Q: The target is phosphinothricin N-acetyltransferase from Lacticaseibacillus.

Target sequence: MTTESVQFRLAEHDDLPDIVAIYNQNIASHMVTAEIEPVTVMEREDWFAQHTPDKWPMWVATRGGQVVGWVSLSQWNTRAAYSGTAEISIYIDAAAKGQHIGTLAVQWAEAHAAAARINTIITLIIGANKPSIGLFKKLGYEQWGFLPAVMRFADRNQDLVLLGKTLV

Starting minibinder: SEEELKELEEQIEEQYLDTLYQKSQKALQKQKEKIYKKEGGLSSEEADKILKEFEKSFQQIPEEEFEKYEQKLEQVRKQHQ

Backbone model:
Amino acid sequence: MTTESVQFRLAEHDDLPDIVAIYNQNIASHMVTAEIEPVTVMEREDWFAQHTPDKWPMWVATRGGQVVGWVSLSQWNTRAAYSGTAEISIYIDAAAKGQHIGTLAVQWAEAHAAAARINTIITLIIGANKPSIGLFKKLGYEQWGFLPAVMRFADRNQDLVLLGKTLV
Amino acid sequence: SEEELKELEEQIEEQYLDTLYQKSQKALQKQKEKIYKKEGGLSSEEADKILKEFEKSFQQIPEEEFEKYEQKLEQVRKQHQ
């Protein structure tokens, strides 16, 4: 199992350092996340705790026992009318980067969402992140919203694109 | 030639990635059909069973297809020596 044999499992607390490291790889480009500075494991403890196996799961993708990515379904809004709507996030380690690992991660999350009676998945993507937008569109996600220049970075402003899919 | 080998390797990779996508999409579609087929919903136990079946079949696809891909690459590389 070398480059493309990937397995998914629920994220455990011991995975948090790898999850944070992968996340931090994407901060400096200002094309993937709205964070400006690297985050620490300590700063992400509460965020991790919000993703429980029985409500809003988070998974790691592993290859040869190494964490190479993560994917989550998060509660988009706490109000009861949104109970069938999840926000998906995916992050792939740069050394393992490829649309097909990300594709598998989205498909994995969709199957779990469907089984849990989630009928809508949304994702919020920085508009300059064309690879991520392309990946989701290939999987049947459509643009449902566009928020121009809502993110301010030192070197430029970024648009936010909202993509969505109805699973039924 | 080295150029011919590179082209063959790219064709093999493209076929591998397409097969991976098609098989993984088929597995997902089958699972969705089972989940959404029953009007009025499934019990939690029924849904979990369907999900576990998906998990097993879905995770086997990348390993099986990568193994075939590696074997095909090795064969082509040996033939080009």

All structures and outcomes here are computed predictions, not measurements.

The first step combines L20P, F58W and Q59N. Binder Leu20 touches target His100; Phe58 touches target Leu104, Gln107 and Trp108; Gln59 meets target Gln7, Trp108 and the Phe8 backbone. Should I expect a boost in binding?

A: No, expect a steep decline, so the starting design remains the parent. No reliable binding pose emerges. Proline may disrupt the first helix, but the edits' effects cannot be separated.

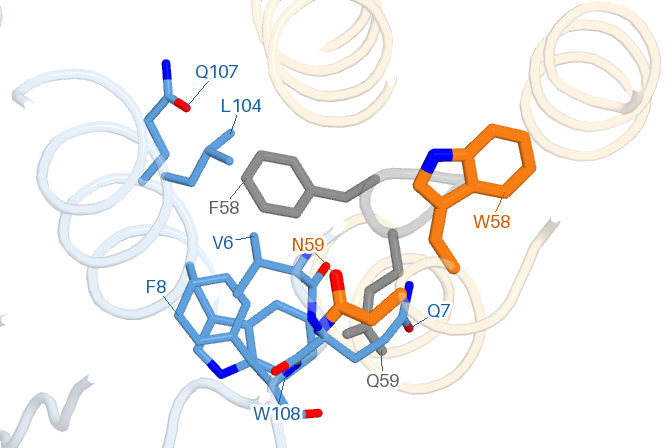
F58W and Q59N overlaid on the parent's pose near target Gln7 and Trp108, with old side chains gray, new ones orange and target residues blue. Only one of the repeated predictions is pictured each time, with dashes for its possible hydrogen bonds; the text counts only contacts that most of the models share.

Q: Ala47, in the binder's second helix, grazes target Ala115. Does A47V retain less affinity than the parent?

A: No, it is predicted to hold more, and becomes the parent. Val47 rests against Ala115, which binder Ile35 and Leu51 stop touching, while binder Phe54 gains target His112. A larger side chain probably reaches the target more easily here.

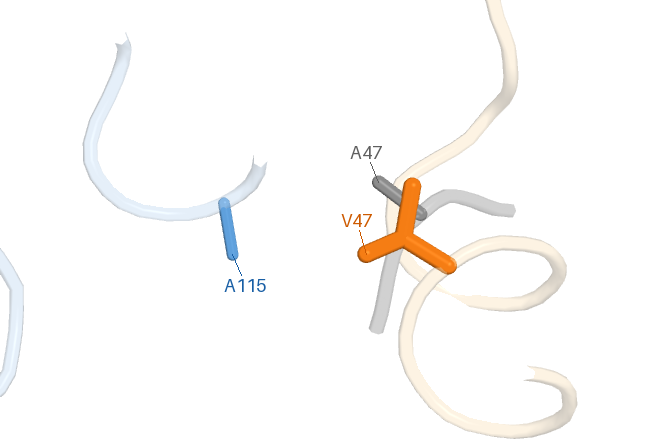
A47V beside target Ala115.

Q: Ser24, in the binder's first helix, hydrogen-bonds to target Gln107. Is S24H worse at binding?

A: Yes, far worse in the prediction. His24 loses that bond and only brushes target Leu104 and Gln107, while binder Phe54 and Gln59 lose contacts too. The ring is probably too bulky for this spot.

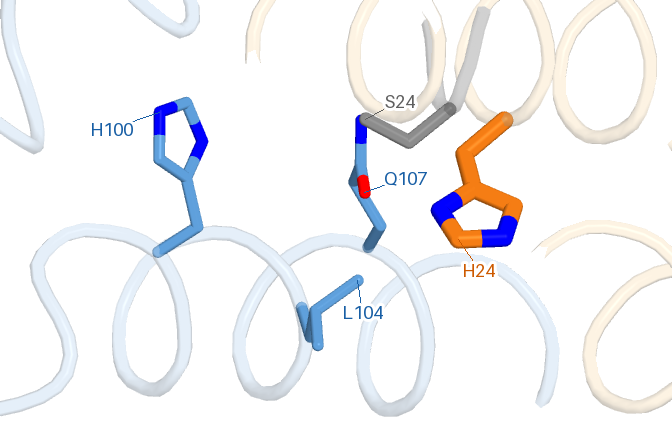
S24H near target His100, Leu104 and Gln107.

Q: Binder Gln25 hydrogen-bonds to target Gln107, Phe54 lies against target Trp108, Ala111 and His112, and Glu70 makes no lasting contact. Should Q25Y, F54V and E70R together boost binding?

A: No, expect a large decline, with no dependable pose. Losing the glutamine's bond or the aromatic packing could be responsible, but neither is isolated.

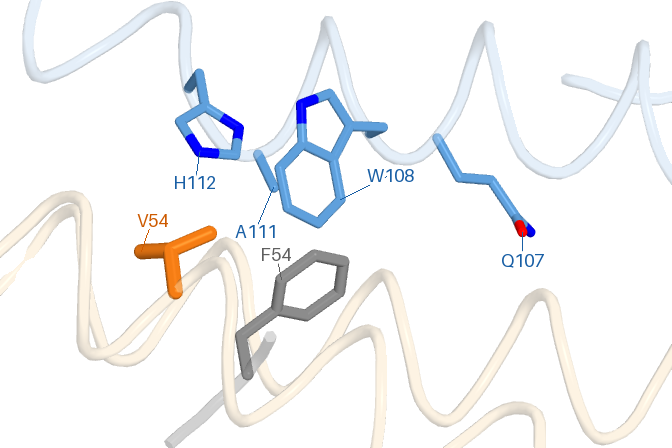
F54V near target Trp108, Ala111 and His112.

Q: Binder Val47 sits against target Ala115. Does V47Q retain less affinity?

A: No, predicted affinity is about the same, and the parent keeps valine. Gln47 only skims target Ala114 and Ala115, suggesting that close hydrophobic packing is optional here.

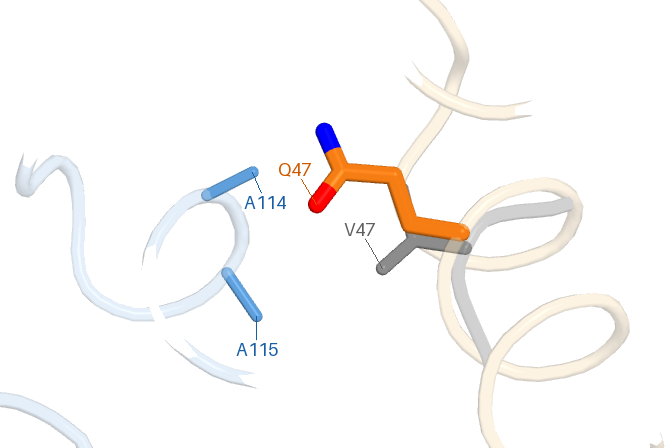
V47Q beside target Ala114 and Ala115.

Q: Binder Gln59 touches target Gln7 and Trp108 and hydrogen-bonds to the Phe8 backbone. Is Q59N alone worse at binding?

A: No, they are predicted to be comparable, and the parent stands. Asn59 keeps all those contacts, so a shorter amide seems sufficient. That points toward L20P or F58W as the trouble in the first step.

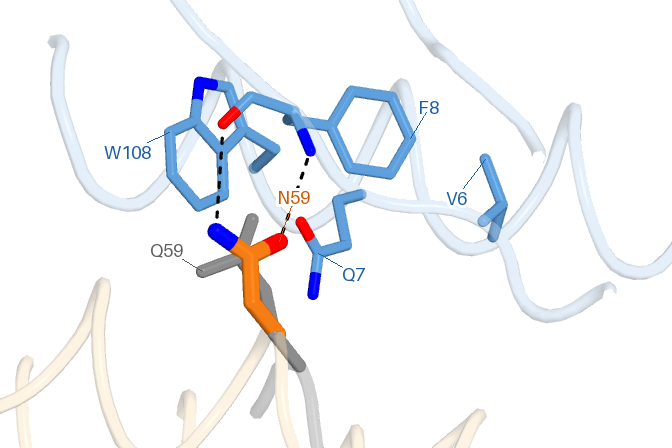
Q59N near target Gln7, Phe8 and Trp108.

Q: Leu28, in the binder's first helix, nestles against target Gln107, Glu110 and Ala111. Should I expect L28F to boost binding?

A: No, expect a sharp decline. Phe28 touches the same residues, but the binder shifts, losing Ser24's bond to target Gln107 and Lys32's salt bridge to target Glu110. The rigid ring probably needs more room than the site offers.

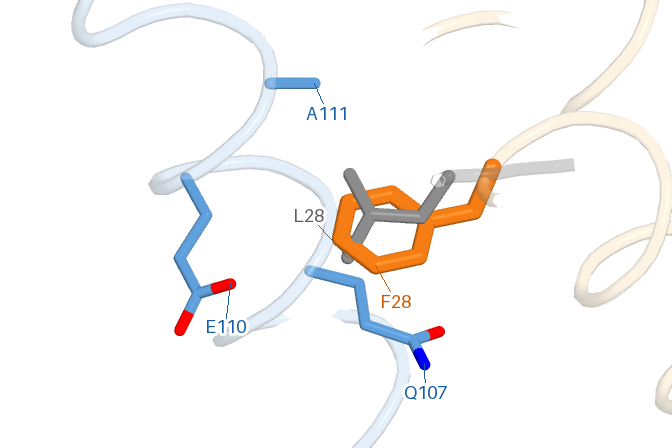
L28F near target Gln107, Glu110 and Ala111.

Q: Does L28M, replacing that same leucine, retain less affinity?

A: Yes, it is predicted to retain less, though the drop is smaller. Met28 keeps the same neighbors, and the salt bridge again disappears. Both replacements are hydrophobic, so leucine's compact, branched shape seems to matter.

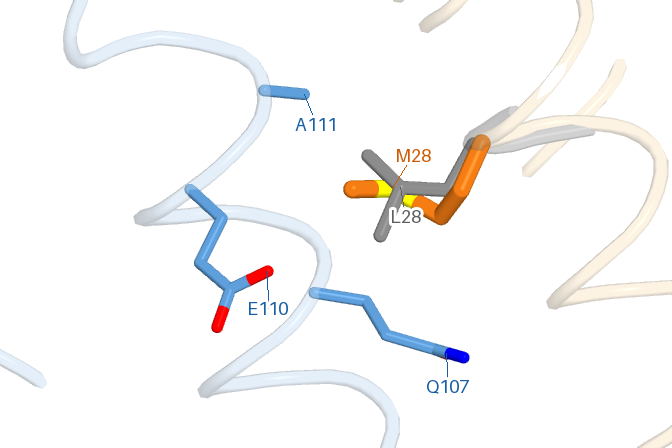
L28M near target Gln107, Glu110 and Ala111.

Q: Binder Tyr21 touches target Thr103 and Lys138, hydrogen-bonding to the latter's backbone. Binder Phe54 and Glu55 both meet target Trp108 and His112, with Glu55 bonding to the histidine. Is a variant with Y21L, F54L and E55A worse at binding?

A: Yes, it is computed to be far worse, and its placement is uncertain. Removing aromatic surface and hydrogen bonds together probably strips too much from both helices.

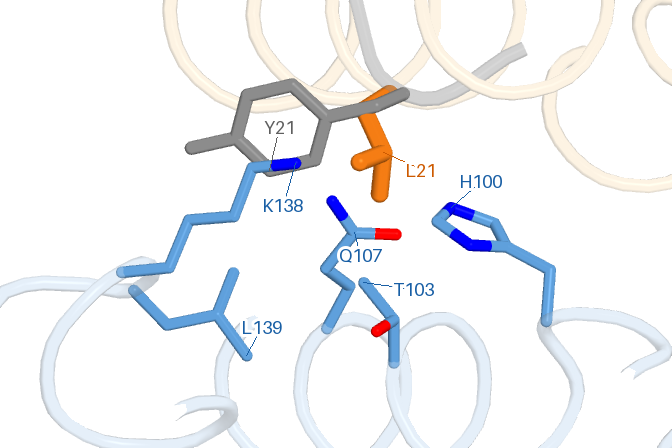
Y21L overlaid on the parent's pose near target Thr103 and Lys138.

Q: Binder Leu20 leans on target His100. Should I expect L20K to boost binding?

A: No, expect a large decline. There is no trustworthy pose to inspect, but a charge may be costly where leucine supplies nonpolar packing.

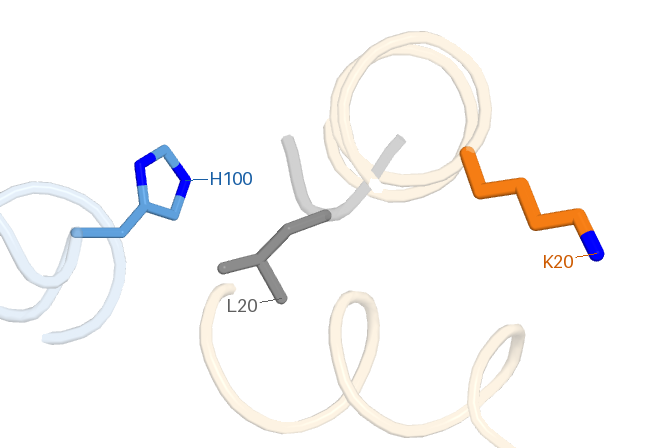
L20K overlaid on the parent's pose beside target His100.

Q: Phe66, in the binder's second helix, touches Thr3 near the target's N-terminus. Does F66S retain less affinity?

A: No, modelled affinity is about the same, and the parent is unchanged. Ser66 hardly reaches Thr3, so the ring's contact with this loop probably contributes little.

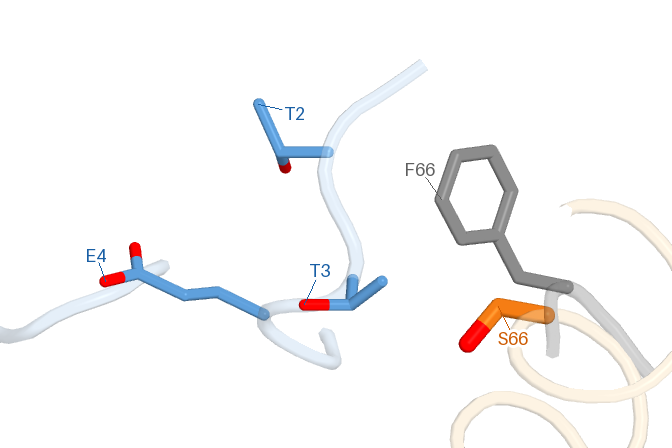
F66S near target Thr2, Thr3 and Glu4.

Q: Binder Glu55 lies against target Trp108 and His112, hydrogen-bonding to the latter. Is E55D worse at binding?

A: No, the predictions are comparable, and glutamate stays. Asp55 loses packing against His112 but keeps the bond and the Trp108 contact, which may be what counts.

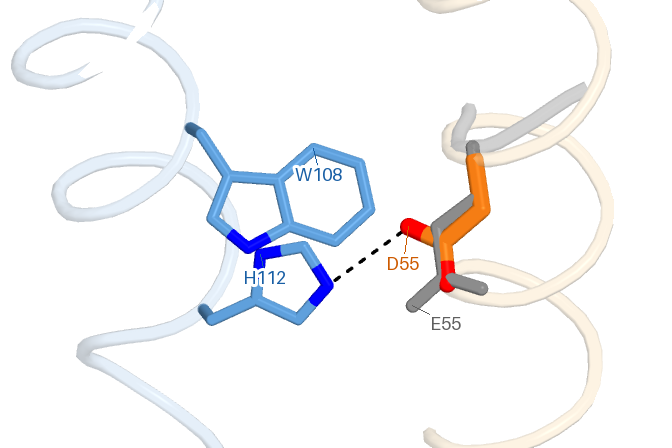
E55D beside target Trp108 and His112.

Q: Binder Tyr21 and Gln59 bond to the target backbone at Lys138 and Phe8 respectively, while Tyr36 touches target Ala114, Leu167 and Val168. Should Y21F, Y36F and Q59N together boost binding?

A: No, expect a decline. Phe36 and Asn59 preserve their contacts, while Phe21 gains target Leu139 but loses the backbone bond. Since Q59N alone is neutral, the missing tyrosine hydroxyls are plausible causes, especially Tyr21's, though neither is tested separately.

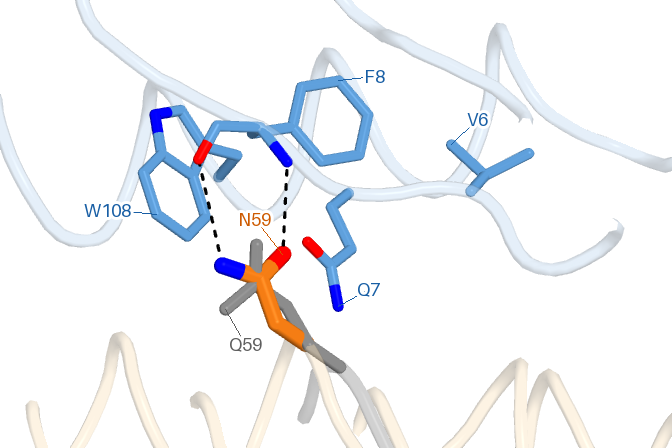
Q59N near target Val6, Gln7, Phe8 and Trp108.

Q: Binder Phe54 fits against target Trp108, Ala111 and His112. Does F54Y retain less affinity?

A: Yes, much less is predicted. Tyr54 keeps only Ala111, and binder Phe58 loses target Gln107. This snug site apparently lacks room or a partner for the added hydroxyl.

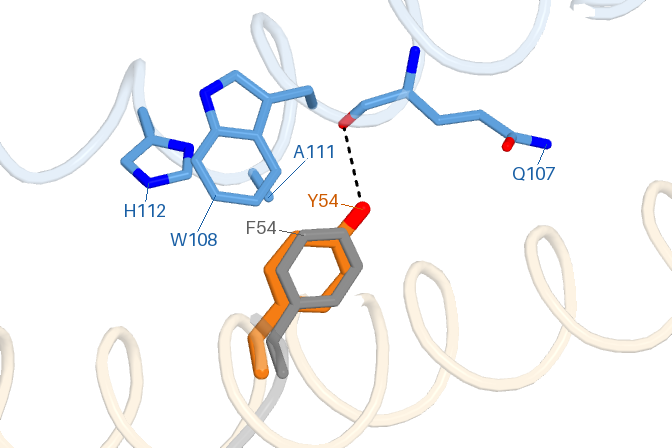
F54Y near target Trp108, Ala111 and His112.

Q: Leu51, in the binder's second helix, touches target His112. Is L51E worse at binding?

A: Yes, far worse as modelled. Glu51 still touches His112, while binder Tyr36 loses target Ala114. These contacts hardly explain so large a drop; partly burying a charge might.

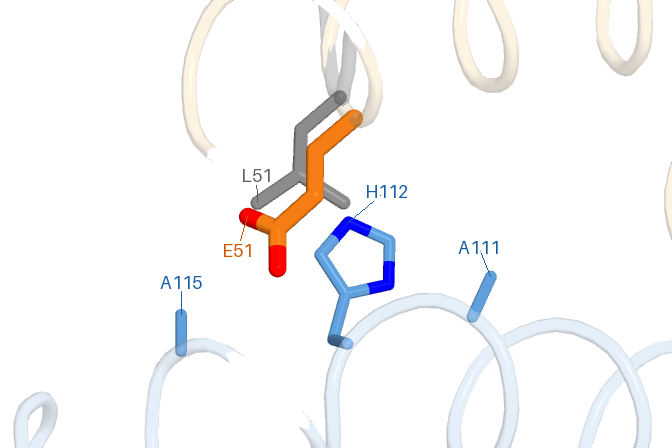
L51E near target Ala111, His112 and Ala115.

Q: Returning to binder Phe66, against target Thr3, should I expect F66Q to boost binding?

A: No, expect essentially no change, so the parent stays. Gln66 only brushes target Thr3, Glu4 and Ser5. As with serine, this edge of the interface appears tolerant.

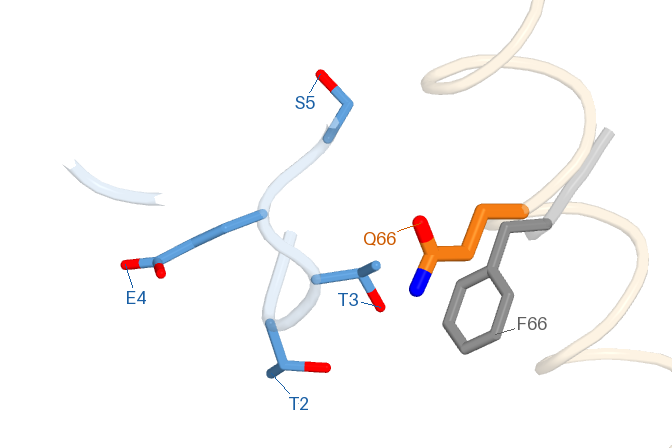
F66Q near target Thr3, Glu4 and Ser5.

Q: Binder Ser24 bonds to target Gln107, Lys32 pairs with target Glu110 but lies near the like-charged Lys165, and Pro62 grazes target Leu104. Does a variant with S24T, K32I and P62I retain less affinity?

A: No, it is predicted to hold more, and becomes the parent. Thr24 keeps the bond, and binder Thr24, Ile62 and Leu20 all now press against target Leu104. Ile32 gives up both the salt bridge and the repulsion, making little contact. Covering Leu104 may explain the gain, as may removing a helix proline, but no edit can be credited alone.

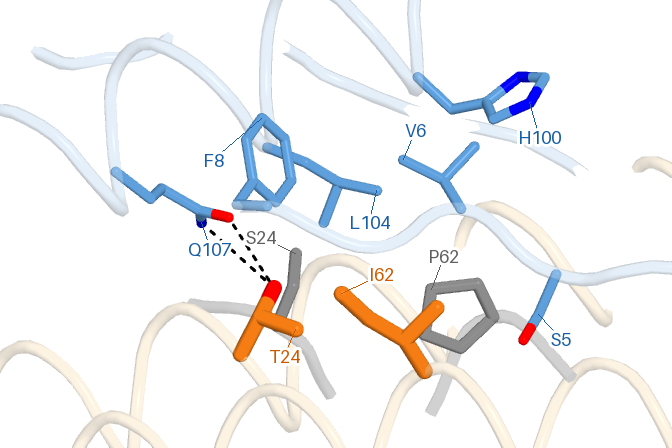
P62I and S24T near target Leu104 and Gln107.

Q: Leu42, in the binder's connecting loop, has no persistent target contact in this parent. Is L42K worse at binding?

A: No, they are expected to be comparable, and leucine stays. Lys42 makes no lasting contact either, which probably explains the tolerance.

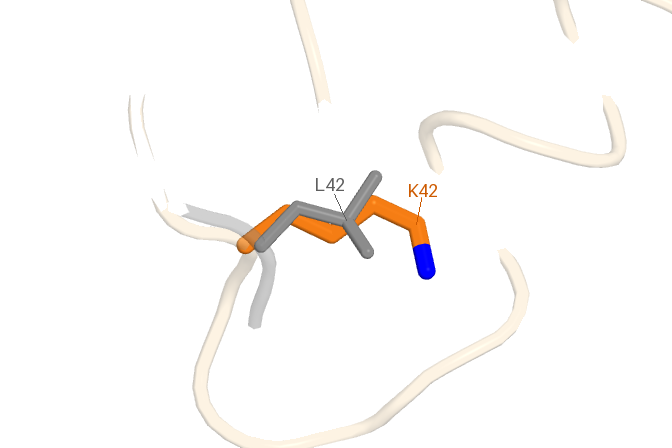
L42K, with no target residue close enough to draw.

Q: Which design comes out best overall?

A: The one carrying S24T, K32I, A47V and P62I. It is predicted to bind better than the start, with a confidently modelled interface.

Final sequence: SEEELKELEEQIEEQYLDTLYQKTQKALQKQIEKIYKKEGGLSSEEVDKILKEFEKSFQQIIEEEFEKYEQKLEQVRKQHQ

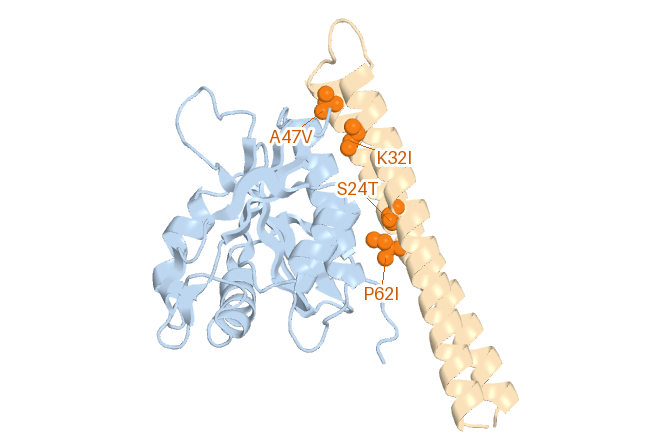
The final complex, with the target pale blue, the binder pale orange and side chains that differ from the start as orange spheres.

Q: What does this target want from a binder?

A: The predictions favor closely fitted nonpolar side chains along the target helix from His100 to Ala115. On the binder, single edits support leucine at 20, 28 and 51 and phenylalanine at 54. Valine beats alanine at 47, although glutamine does about as well. Phe58 and Ile62 help cover target Leu104, but their individual worth is untested.

Among polar contacts, they favor a small hydroxyl-bearing residue at binder position 24, bonding to target Gln107 alongside Gln25, and probably tyrosine at 21. Either acid serves at 55 and either amide at 59, while 42 and 66 accept polar replacements. The salt bridge from 32 is dispensable in the best design.

They argue against charge at binder positions 20 and 51, rings at 24 and 28, methionine at 28 and a hydroxyl at 54. At the center of this interface, even conservative edits can lower predicted affinity.